# Learning an interface on an AsnC family regulator, one replacement at a time

The target is an AsnC family transcriptional regulator from an Acidobacteriota bacterium; the sequence shown may be one domain of it.

Target sequence: MEQSLDAIAWWPLRFPEGGSMRAYVLVNVRPGKVREVVRAVSQMEGVRHADACWGVTDIFAYVETPDEKTLHELVIDKIQSLEGVDRTETHIVVE

Starting binder sequence: WRRRLRRLRRRARGPEARRLVRLATRAAERHPEDEAVIDVLLSALENAVRAPDPANEANLRVARRVLEEFQ

Predicted structure:
Amino acid sequence: MEQSLDAIAWWPLRFPEGGSMRAYVLVNVRPGKVREVVRAVSQMEGVRHADACWGVTDIFAYVETPDEKTLHELVIDKIQSLEGVDRTETHIVVE
Amino acid sequence: WRRRLRRLRRRARGPEARRLVRLATRAAERHPEDEAVIDVLLSALENAVRAPDPANEANLRVARRVLEEFQ
């Protein structure tokens, strides 16, 4: 594993606390798309966990990003752009 | 969230779900300002109690993970 990637996770730093922004992104998807979407979300940078669940909320994703801009890009440009995503709700964890 | 927790306490079935609802109540009382985390926790527990099958482990797993955030 490259040192620079680990160092990014360690800044003062650190990112080792999972970056400066933590949030839960609750995702609703179209019928039949849950497996595809949860798999794609799980592979996105900044997503620590993604769980597909039965119920009103289809997917719970826990994300950590370096800043609010990166969080916004993850939600708007990546998660919401996946085929099958119906809506999202972002719940920022306040430290 | 008080109303949602009250409903969960009445509807939770099985020892794990009941335990998580009790822990969620305590966490919300200790940290009422963490509204976003409380909302996520309640959403997972509401899914779990509404599931037709006691094998709703994904929702309970999410609730356990969220409760760790209060730690």

Every structure and binding outcome below is a computer estimate based on predicted interfaces; none has been measured.

## 1. Alanine 51 to methionine

Binder Ala51 sits in the loop between helices 3 and 4, against target Trp54. What happens when a longer, still apolar side chain takes its place?

The modelled interface deteriorates, and the starting design remains the best design so far. The mutant has no trustworthy placement on the target, so new contacts cannot be read. Methionine should be chemically at ease beside tryptophan, so the contacts leave this loss unexplained.

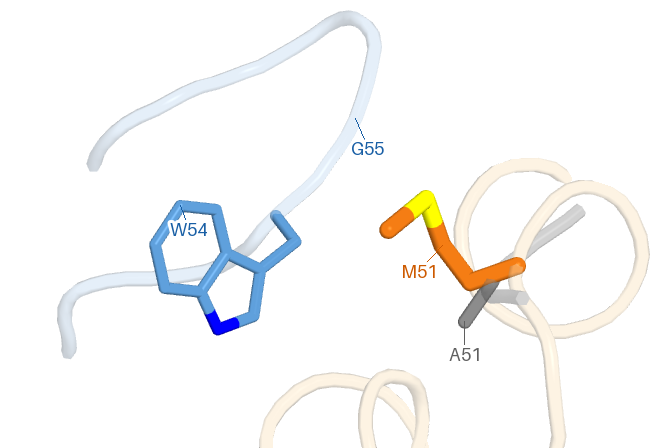
Alanine 51 to methionine, with the old side chain in gray, the new one in orange, and target Trp54 and Gly55 in blue. The close-ups each come from a single predicted structure, whose polar contacts are dashed; the text goes by what most predictions agree on, which may be fewer bonds.

## 2. Aspartate 34 to methionine

Binder Asp34 lies in the loop before helix 3 and only grazes target Val94. Does an apolar side chain make more of this edge?

The predicted effect is negative, and the replacement is not kept. The model gives no reliable docked arrangement, so there is no evidence that Met34 reaches the valines. With so little contact to begin with, the interface offers no clear reason.

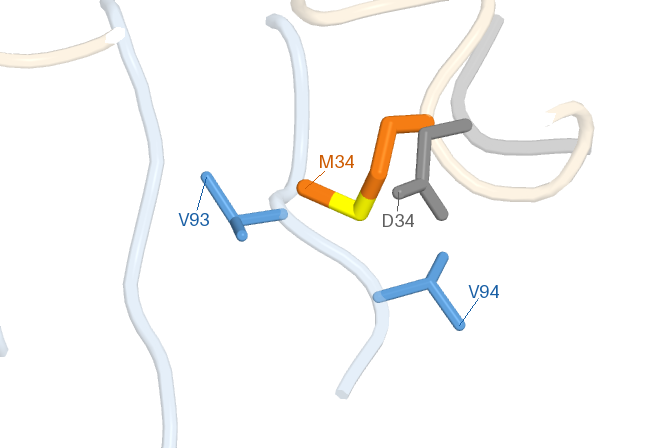
Aspartate 34 to methionine, laid onto the earlier design's pose, near target Val93 and Val94.

## 3. Valine 37 to aspartate, arginine 65 to asparagine

On helix 3, binder Val37 packs against target Val93. On helix 4, binder Arg65 packs on target His49 and forms a salt bridge with target Asp51. What if the first gains a charge and the second loses one?

This mutant scores below the best design so far, which stays unchanged. Its binding pose is too uncertain to interpret. Charge is the likely problem: aspartate suits an apolar valine poorly, and asparagine cannot pair ionically with Asp51. The two effects are not separated.

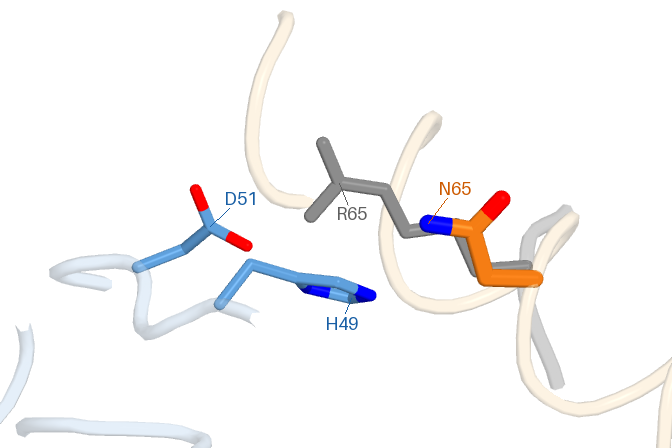
Arginine 65 to asparagine, near target His49 and Asp51.

## 4. Alanine 36 to glycine, alanine 55 to glutamate, asparagine 59 to alanine

Binder Ala36, on helix 3, touches target His91. At the start of helix 4, Ala55 has no steady target contact, while Asn59 packs on target Cys53 and hydrogen-bonds to the backbone of target Trp54. Can the interface afford to give up that bond?

Predicted affinity is much higher, and all three replacements are carried forward. Glu55 now packs on Trp54, Ala59 keeps Cys53, and Gly36 hardly meets His91. Binder Glu69 exchanges a hydrogen bond to target Tyr62 for one to Tyr24. The new Trp54 contact may help, but no single replacement can claim the gain.

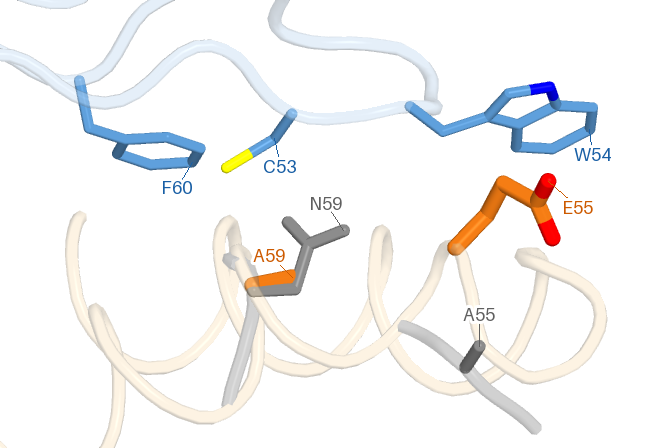
Asparagine 59 to alanine and alanine 55 to glutamate, near target Cys53, Trp54 and Phe60.

## 5. Aspartate 39 to asparagine, arginine 61 to glutamate, valine 66 to leucine

Binder Asp39 contacts target His91 but lies near the like-charged Glu89. Binder Arg61 forms a salt bridge with target Asp51, and Val66 packs on target Tyr24. Does easing one repulsion pay for reversing the charge at 61?

There is a large predicted loss, so the best design so far stands. No dependable pose emerges. The plainest suspect is Glu61, which would put a negative charge where a positive one had faced Asp51, though the other two replacements may contribute.

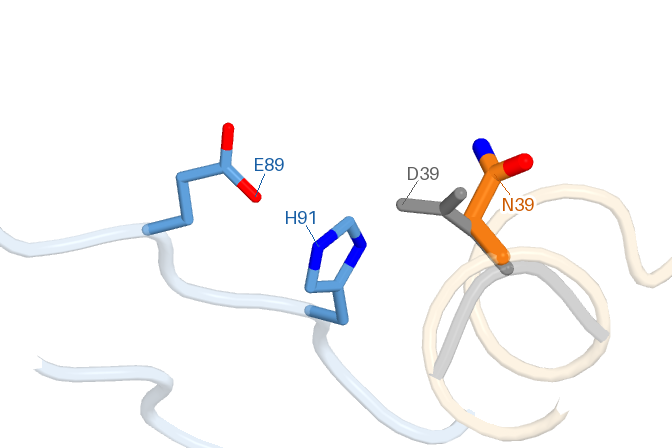
Aspartate 39 to asparagine, laid onto the earlier design's pose, near target Glu89 and His91.

## 6. Leucine 23 to glutamine, alanine 51 to methionine

Binder Leu23, on helix 2, has no steady target contact. Ala51 again rests on target Trp54, now with Glu55 nearby. Does methionine fare the same in this altered setting?

The modelled interface improves, and both replacements are kept. Met51 packs on Trp54, while Gln23 still makes no steady contact. Methionine's larger apolar surface plausibly suits the tryptophan here, but its partner's share is unknown, as is which background change matters.

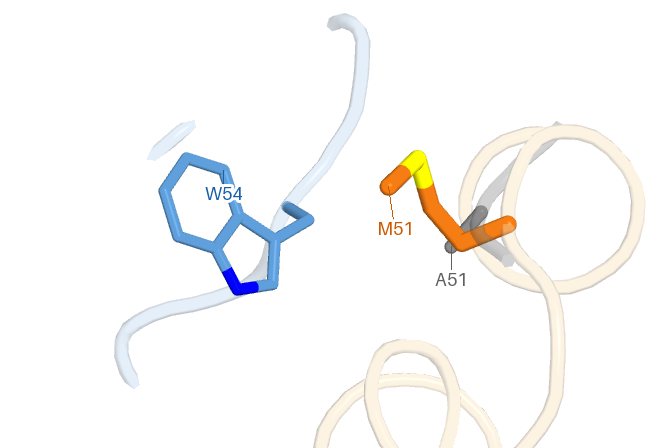
Alanine 51 to methionine, near target Trp54.

## 7. Valine 37 to alanine, glutamate 69 to methionine

Binder Val37 packs on target Val93. Near the end of helix 4, binder Glu69 forms a salt bridge with target Arg22 and both packs on and hydrogen-bonds to target Tyr24. Can apolar contact replace those polar links?

The mutant scores below the best design so far and is set aside. Ala37 still touches Val93, and Met69 packs on target Tyr62 and Val93, but the links to Arg22 and Tyr24 are gone. Losing the charge pairing is a reasonable explanation, with the smaller residue at 37 a possible contributor.

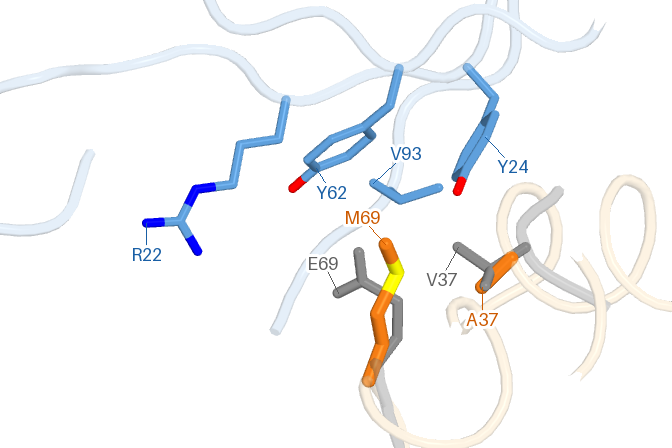
Glutamate 69 to methionine and valine 37 to alanine, near target Arg22, Tyr24, Tyr62 and Val93.

## 8. Valine 37 to leucine, methionine 51 to alanine, alanine 59 to tyrosine

These binder residues pack on target Val93, Trp54 and Cys53 respectively. Is there room for a large aromatic ring at 59?

Predicted affinity is far lower, and nothing is carried forward. The model cannot place this mutant with confidence. Tyrosine is much bulkier than alanine, so crowding near Cys53 is plausible, but the changes at 37 and 51 cloud the answer.

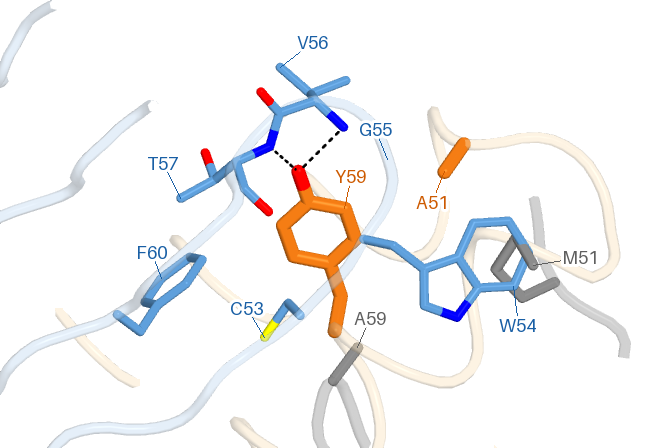
Alanine 59 to tyrosine and methionine 51 to alanine, near target Cys53, Trp54, Gly55, Val56, Thr57 and Phe60.

## 9. Glycine 36 to methionine

Binder Gly36 has only slight contact with target His91. Would a long side chain turn that into something useful?

The predicted effect is strongly negative, and glycine stays. Met36 does pack on His91, yet binder Glu69 loses its packing on target Tyr24. Since this is the only replacement, the loss belongs to it; its size probably disturbs the fit.

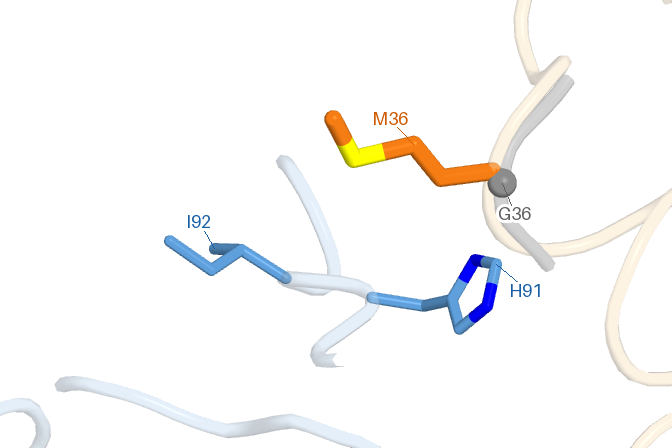
Glycine 36 to methionine, near target His91 and Ile92.

## 10. Alanine 58 to isoleucine

Binder Ala58, on helix 4, packs on target Cys53. Does a bigger apolar residue hold that surface better?

The modelled interface deteriorates sharply, leaving the best design so far in place. Ile58 touches both target Asp51 and Cys53, but neighbouring binder Ala59 loses Cys53. The added bulk probably crowds a close approach, a cost that the extra contact does not repay.

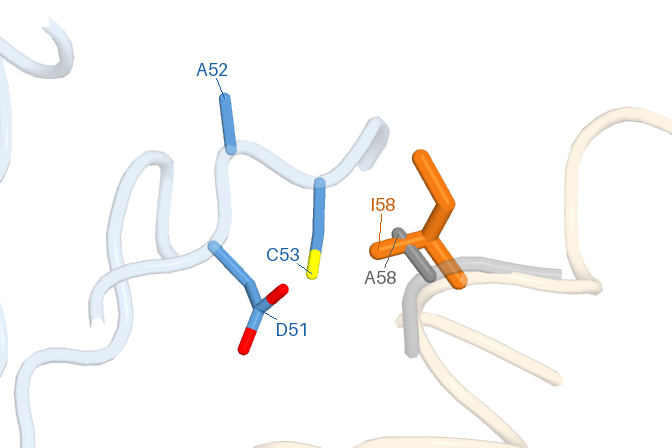
Alanine 58 to isoleucine, near target Asp51, Ala52 and Cys53.

## 11. Aspartate 39 to lysine, glutamate 55 to methionine, alanine 59 to histidine

Binder Asp39 packs on target His91, Glu55 on target Trp54, and Ala59 on target Cys53. What follows from changing all three?

A large predicted loss follows, and the mutant is dropped. Its placement is not reliable enough to show new contacts. Histidine's greater size beside Cys53 is one possible cause, but the replacements cannot be disentangled.

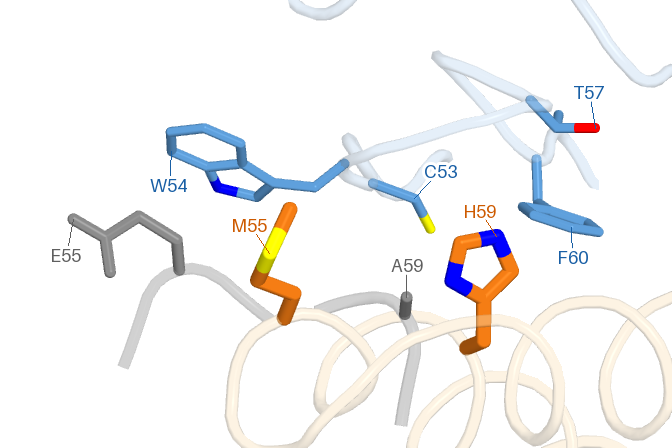
Alanine 59 to histidine and glutamate 55 to methionine, near target Cys53, Trp54, Thr57 and Phe60.

## 12. Asparagine 47 to methionine, glutamate 55 to tryptophan, alanine 59 to methionine

The side chain of binder Asn47, on helix 3, hydrogen-bonds to the backbone of target Trp54, Val56 and Thr57, and also packs on Gly55 and Phe60. Glu55 and Ala59 meet Trp54 and Cys53. Can larger, less polar groups do these jobs?

The mutant scores far below the best design so far, which is retained. No convincing pose survives. Methionine's side chain cannot supply asparagine's hydrogen bonds, a likely part of the cost, though two bulky neighbours changed as well.

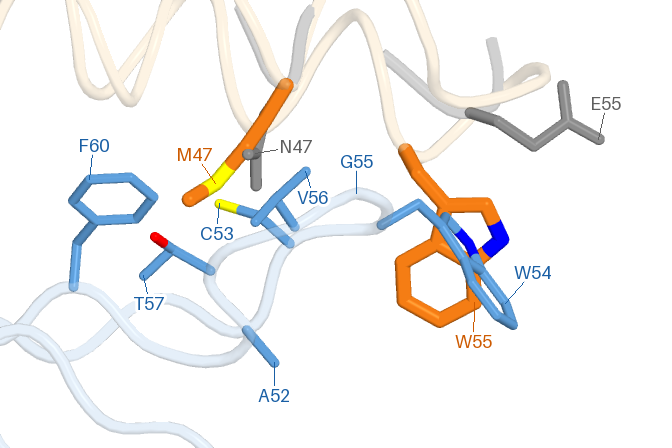
Asparagine 47 to methionine and glutamate 55 to tryptophan, laid onto the earlier design's pose, near target residues 52 to 57 and Phe60.

## 13. Alanine 44 to serine, glutamate 55 to threonine

Binder Ala44 packs on target Phe60, and Glu55 on target Trp54. Do two modest changes leave the interface intact?

Predicted affinity falls by a wide margin, so neither is kept. Both new residues hold their old partners, but binder Glu69 loses its hydrogen bond and packing to target Tyr24. Serine's polarity may suit Phe60 less well; its effect is not isolated from that of Thr55.

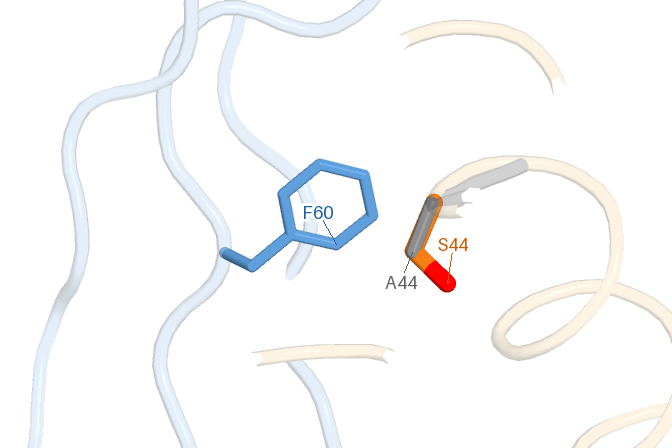
Alanine 44 to serine, near target Phe60.

## 14. Tryptophan 1 to methionine

Binder Trp1 is at the loose start of the chain, with no steady target contact. Can replacing it matter?

There is a predicted gain, and Met1 is carried forward. It touches nothing on the target, and binder Asn47 even loses its packing on target Phe60. The contacts do not account for the improvement.

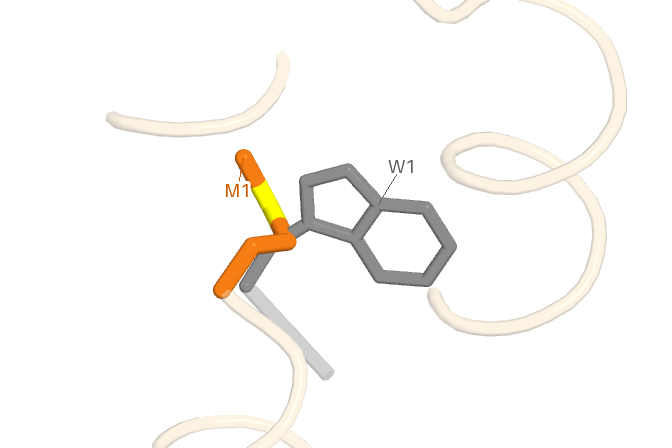
Tryptophan 1 to methionine, with no target residue close enough to be drawn.

## 15. Alanine 44 to methionine, asparagine 47 to glutamine, valine 62 to alanine

Binder Ala44 packs on target Phe60, Asn47 hydrogen-bonds to the backbone of target Trp54, Val56 and Thr57, and Val62 packs on target Asp51 and Phe60. Can chemically similar residues of different sizes substitute?

The predicted effect is heavily negative, and the best design so far stays. Gln47 packs more widely but loses the bond to Val56; Ala62 loses Phe60, as does binder Ser43. The altered sizes probably upset the packing, with no one replacement singled out.

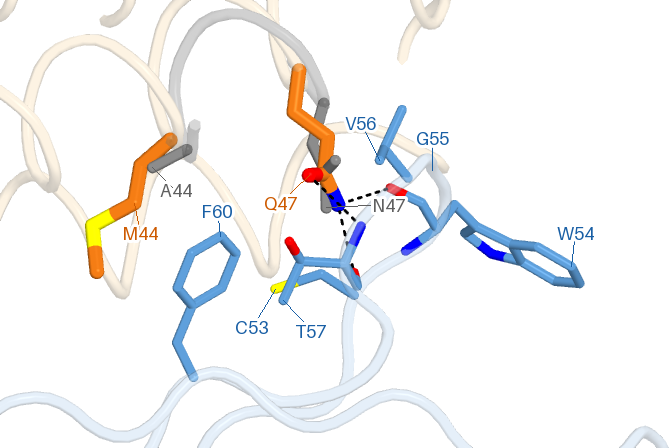
Asparagine 47 to glutamine and alanine 44 to methionine, near target residues 53 to 57 and Phe60.

## 16. Valine 40 to isoleucine, glutamate 55 to glycine

Binder Val40 packs among target Tyr24, Leu26, Phe60 and His91, while Glu55 covers target Trp54. Is a slightly larger core residue harmless when the second side chain is removed?

The modelled interface becomes much worse, and both replacements are rejected. Ile40 keeps all four partners, but Gly55 scarcely meets Trp54 and binder Val37 loses target Val93. Lost side-chain contact at 55 is a plausible cause; the isoleucine is not cleared.

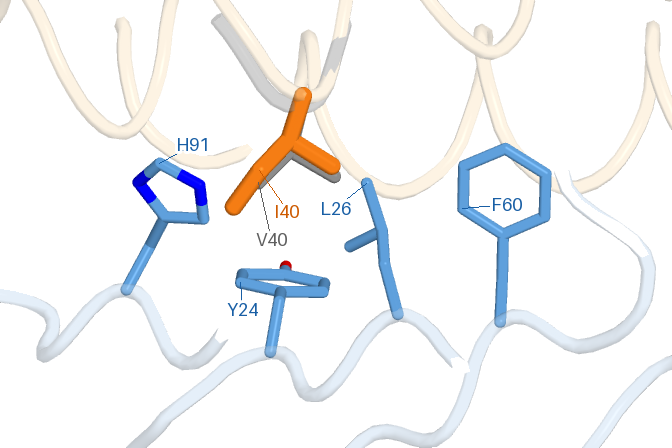
Valine 40 to isoleucine, near target Tyr24, Leu26, Phe60 and His91.

## 17. Valine 37 to lysine, valine 66 to isoleucine, glutamate 69 to asparagine

Binder Val37 packs on target Val93, Val66 on target Tyr24, and Glu69 pairs with target Arg22 while also contacting Tyr24. Is a hydrogen bond enough at 69 without the charge?

The mutant scores far below the best design so far and goes no further. Asn69 keeps a hydrogen bond to Tyr24 but not the salt bridge; Lys37 makes only weak contact, and Ile66 holds its place. Losing the charge pair probably hurts, as may lysine beside an apolar valine.

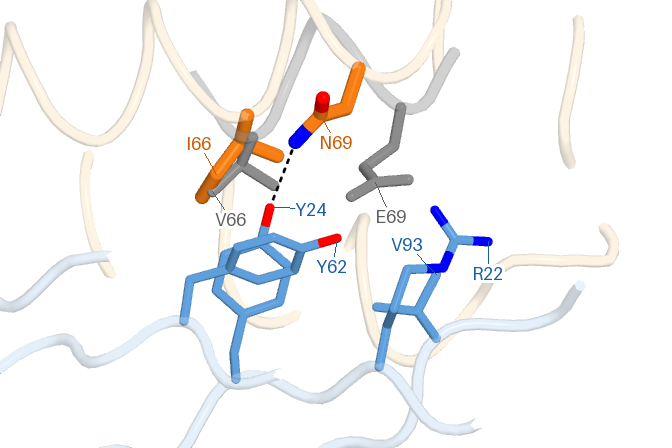
Glutamate 69 to asparagine and valine 66 to isoleucine, near target Arg22, Tyr24, Tyr62 and Val93.

## 18. Alanine 59 to leucine, arginine 61 to glutamine, arginine 65 to glutamine

Binder Ala59 packs on target Cys53. Arg61 and Arg65 both form salt bridges with target Asp51, and Arg65 also packs on His49. Can neutral polar side chains stand in for the arginines?

A large predicted loss results, and the best design so far is unchanged. The model finds no pose worth trusting. Glutamine has no positive charge to offer Asp51, a likely reason, although the larger Leu59 may also interfere.

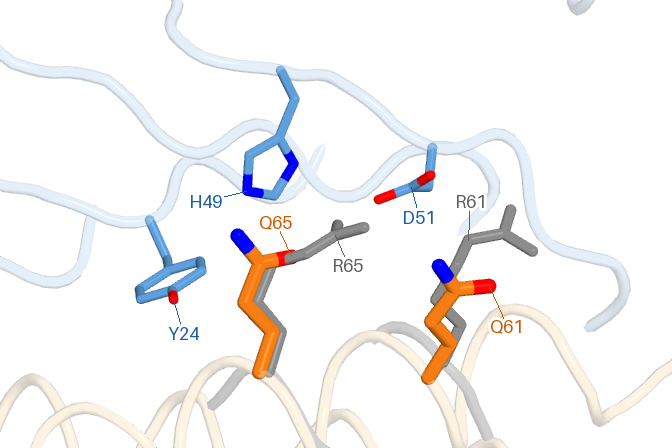
Arginine 65 to glutamine and arginine 61 to glutamine, near target Tyr24, His49 and Asp51.

## What this target wants from a binder

The overall best is the mutant from trial 14. It carries Met1, Gln23, Gly36, Met51, Glu55 and Ala59, and its predicted binding is far better than the starting design's.

Final binder sequence: MRRRLRRLRRRARGPEARRLVRQATRAAERHPEDEGVIDVLLSALENAVRMPDPENEAALRVARRVLEEFQ

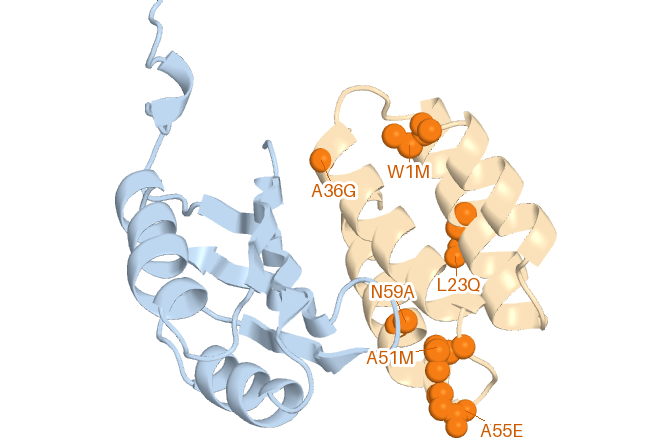
The whole final complex, with the target pale blue, the binder pale orange, and side chains that differ from the start shown as orange spheres.

The predictions favor charge matching along helix 4: Arg61 and Arg65 facing target Asp51, and Glu69 facing target Arg22. Every mutant that removes one of these charges scores lower, though always with other changes present.

On helix 3, they favor compact apolar residues: Val37 against target Val93, Val40 among Tyr24, Leu26, Phe60 and His91, and Ala44 on Phe60. Asn47 is best kept for its hydrogen bonds to the target's backbone; neither methionine nor glutamine matches it in the combinations tried.

Space looks tight where the helices approach the target. Enlarging Gly36 or Ala58 is costly on its own, and every larger residue at 59 appears in a losing combination. Around target Trp54, Met51 and Glu55 work together in the best design, but methionine at 51 fails in the original setting, so its value depends on context. The safest course is to keep the charges paired, the apolar contacts compact, and bulk away from positions 36, 58 and 59. The gain from Met1 is a reminder that contacts alone do not explain every prediction.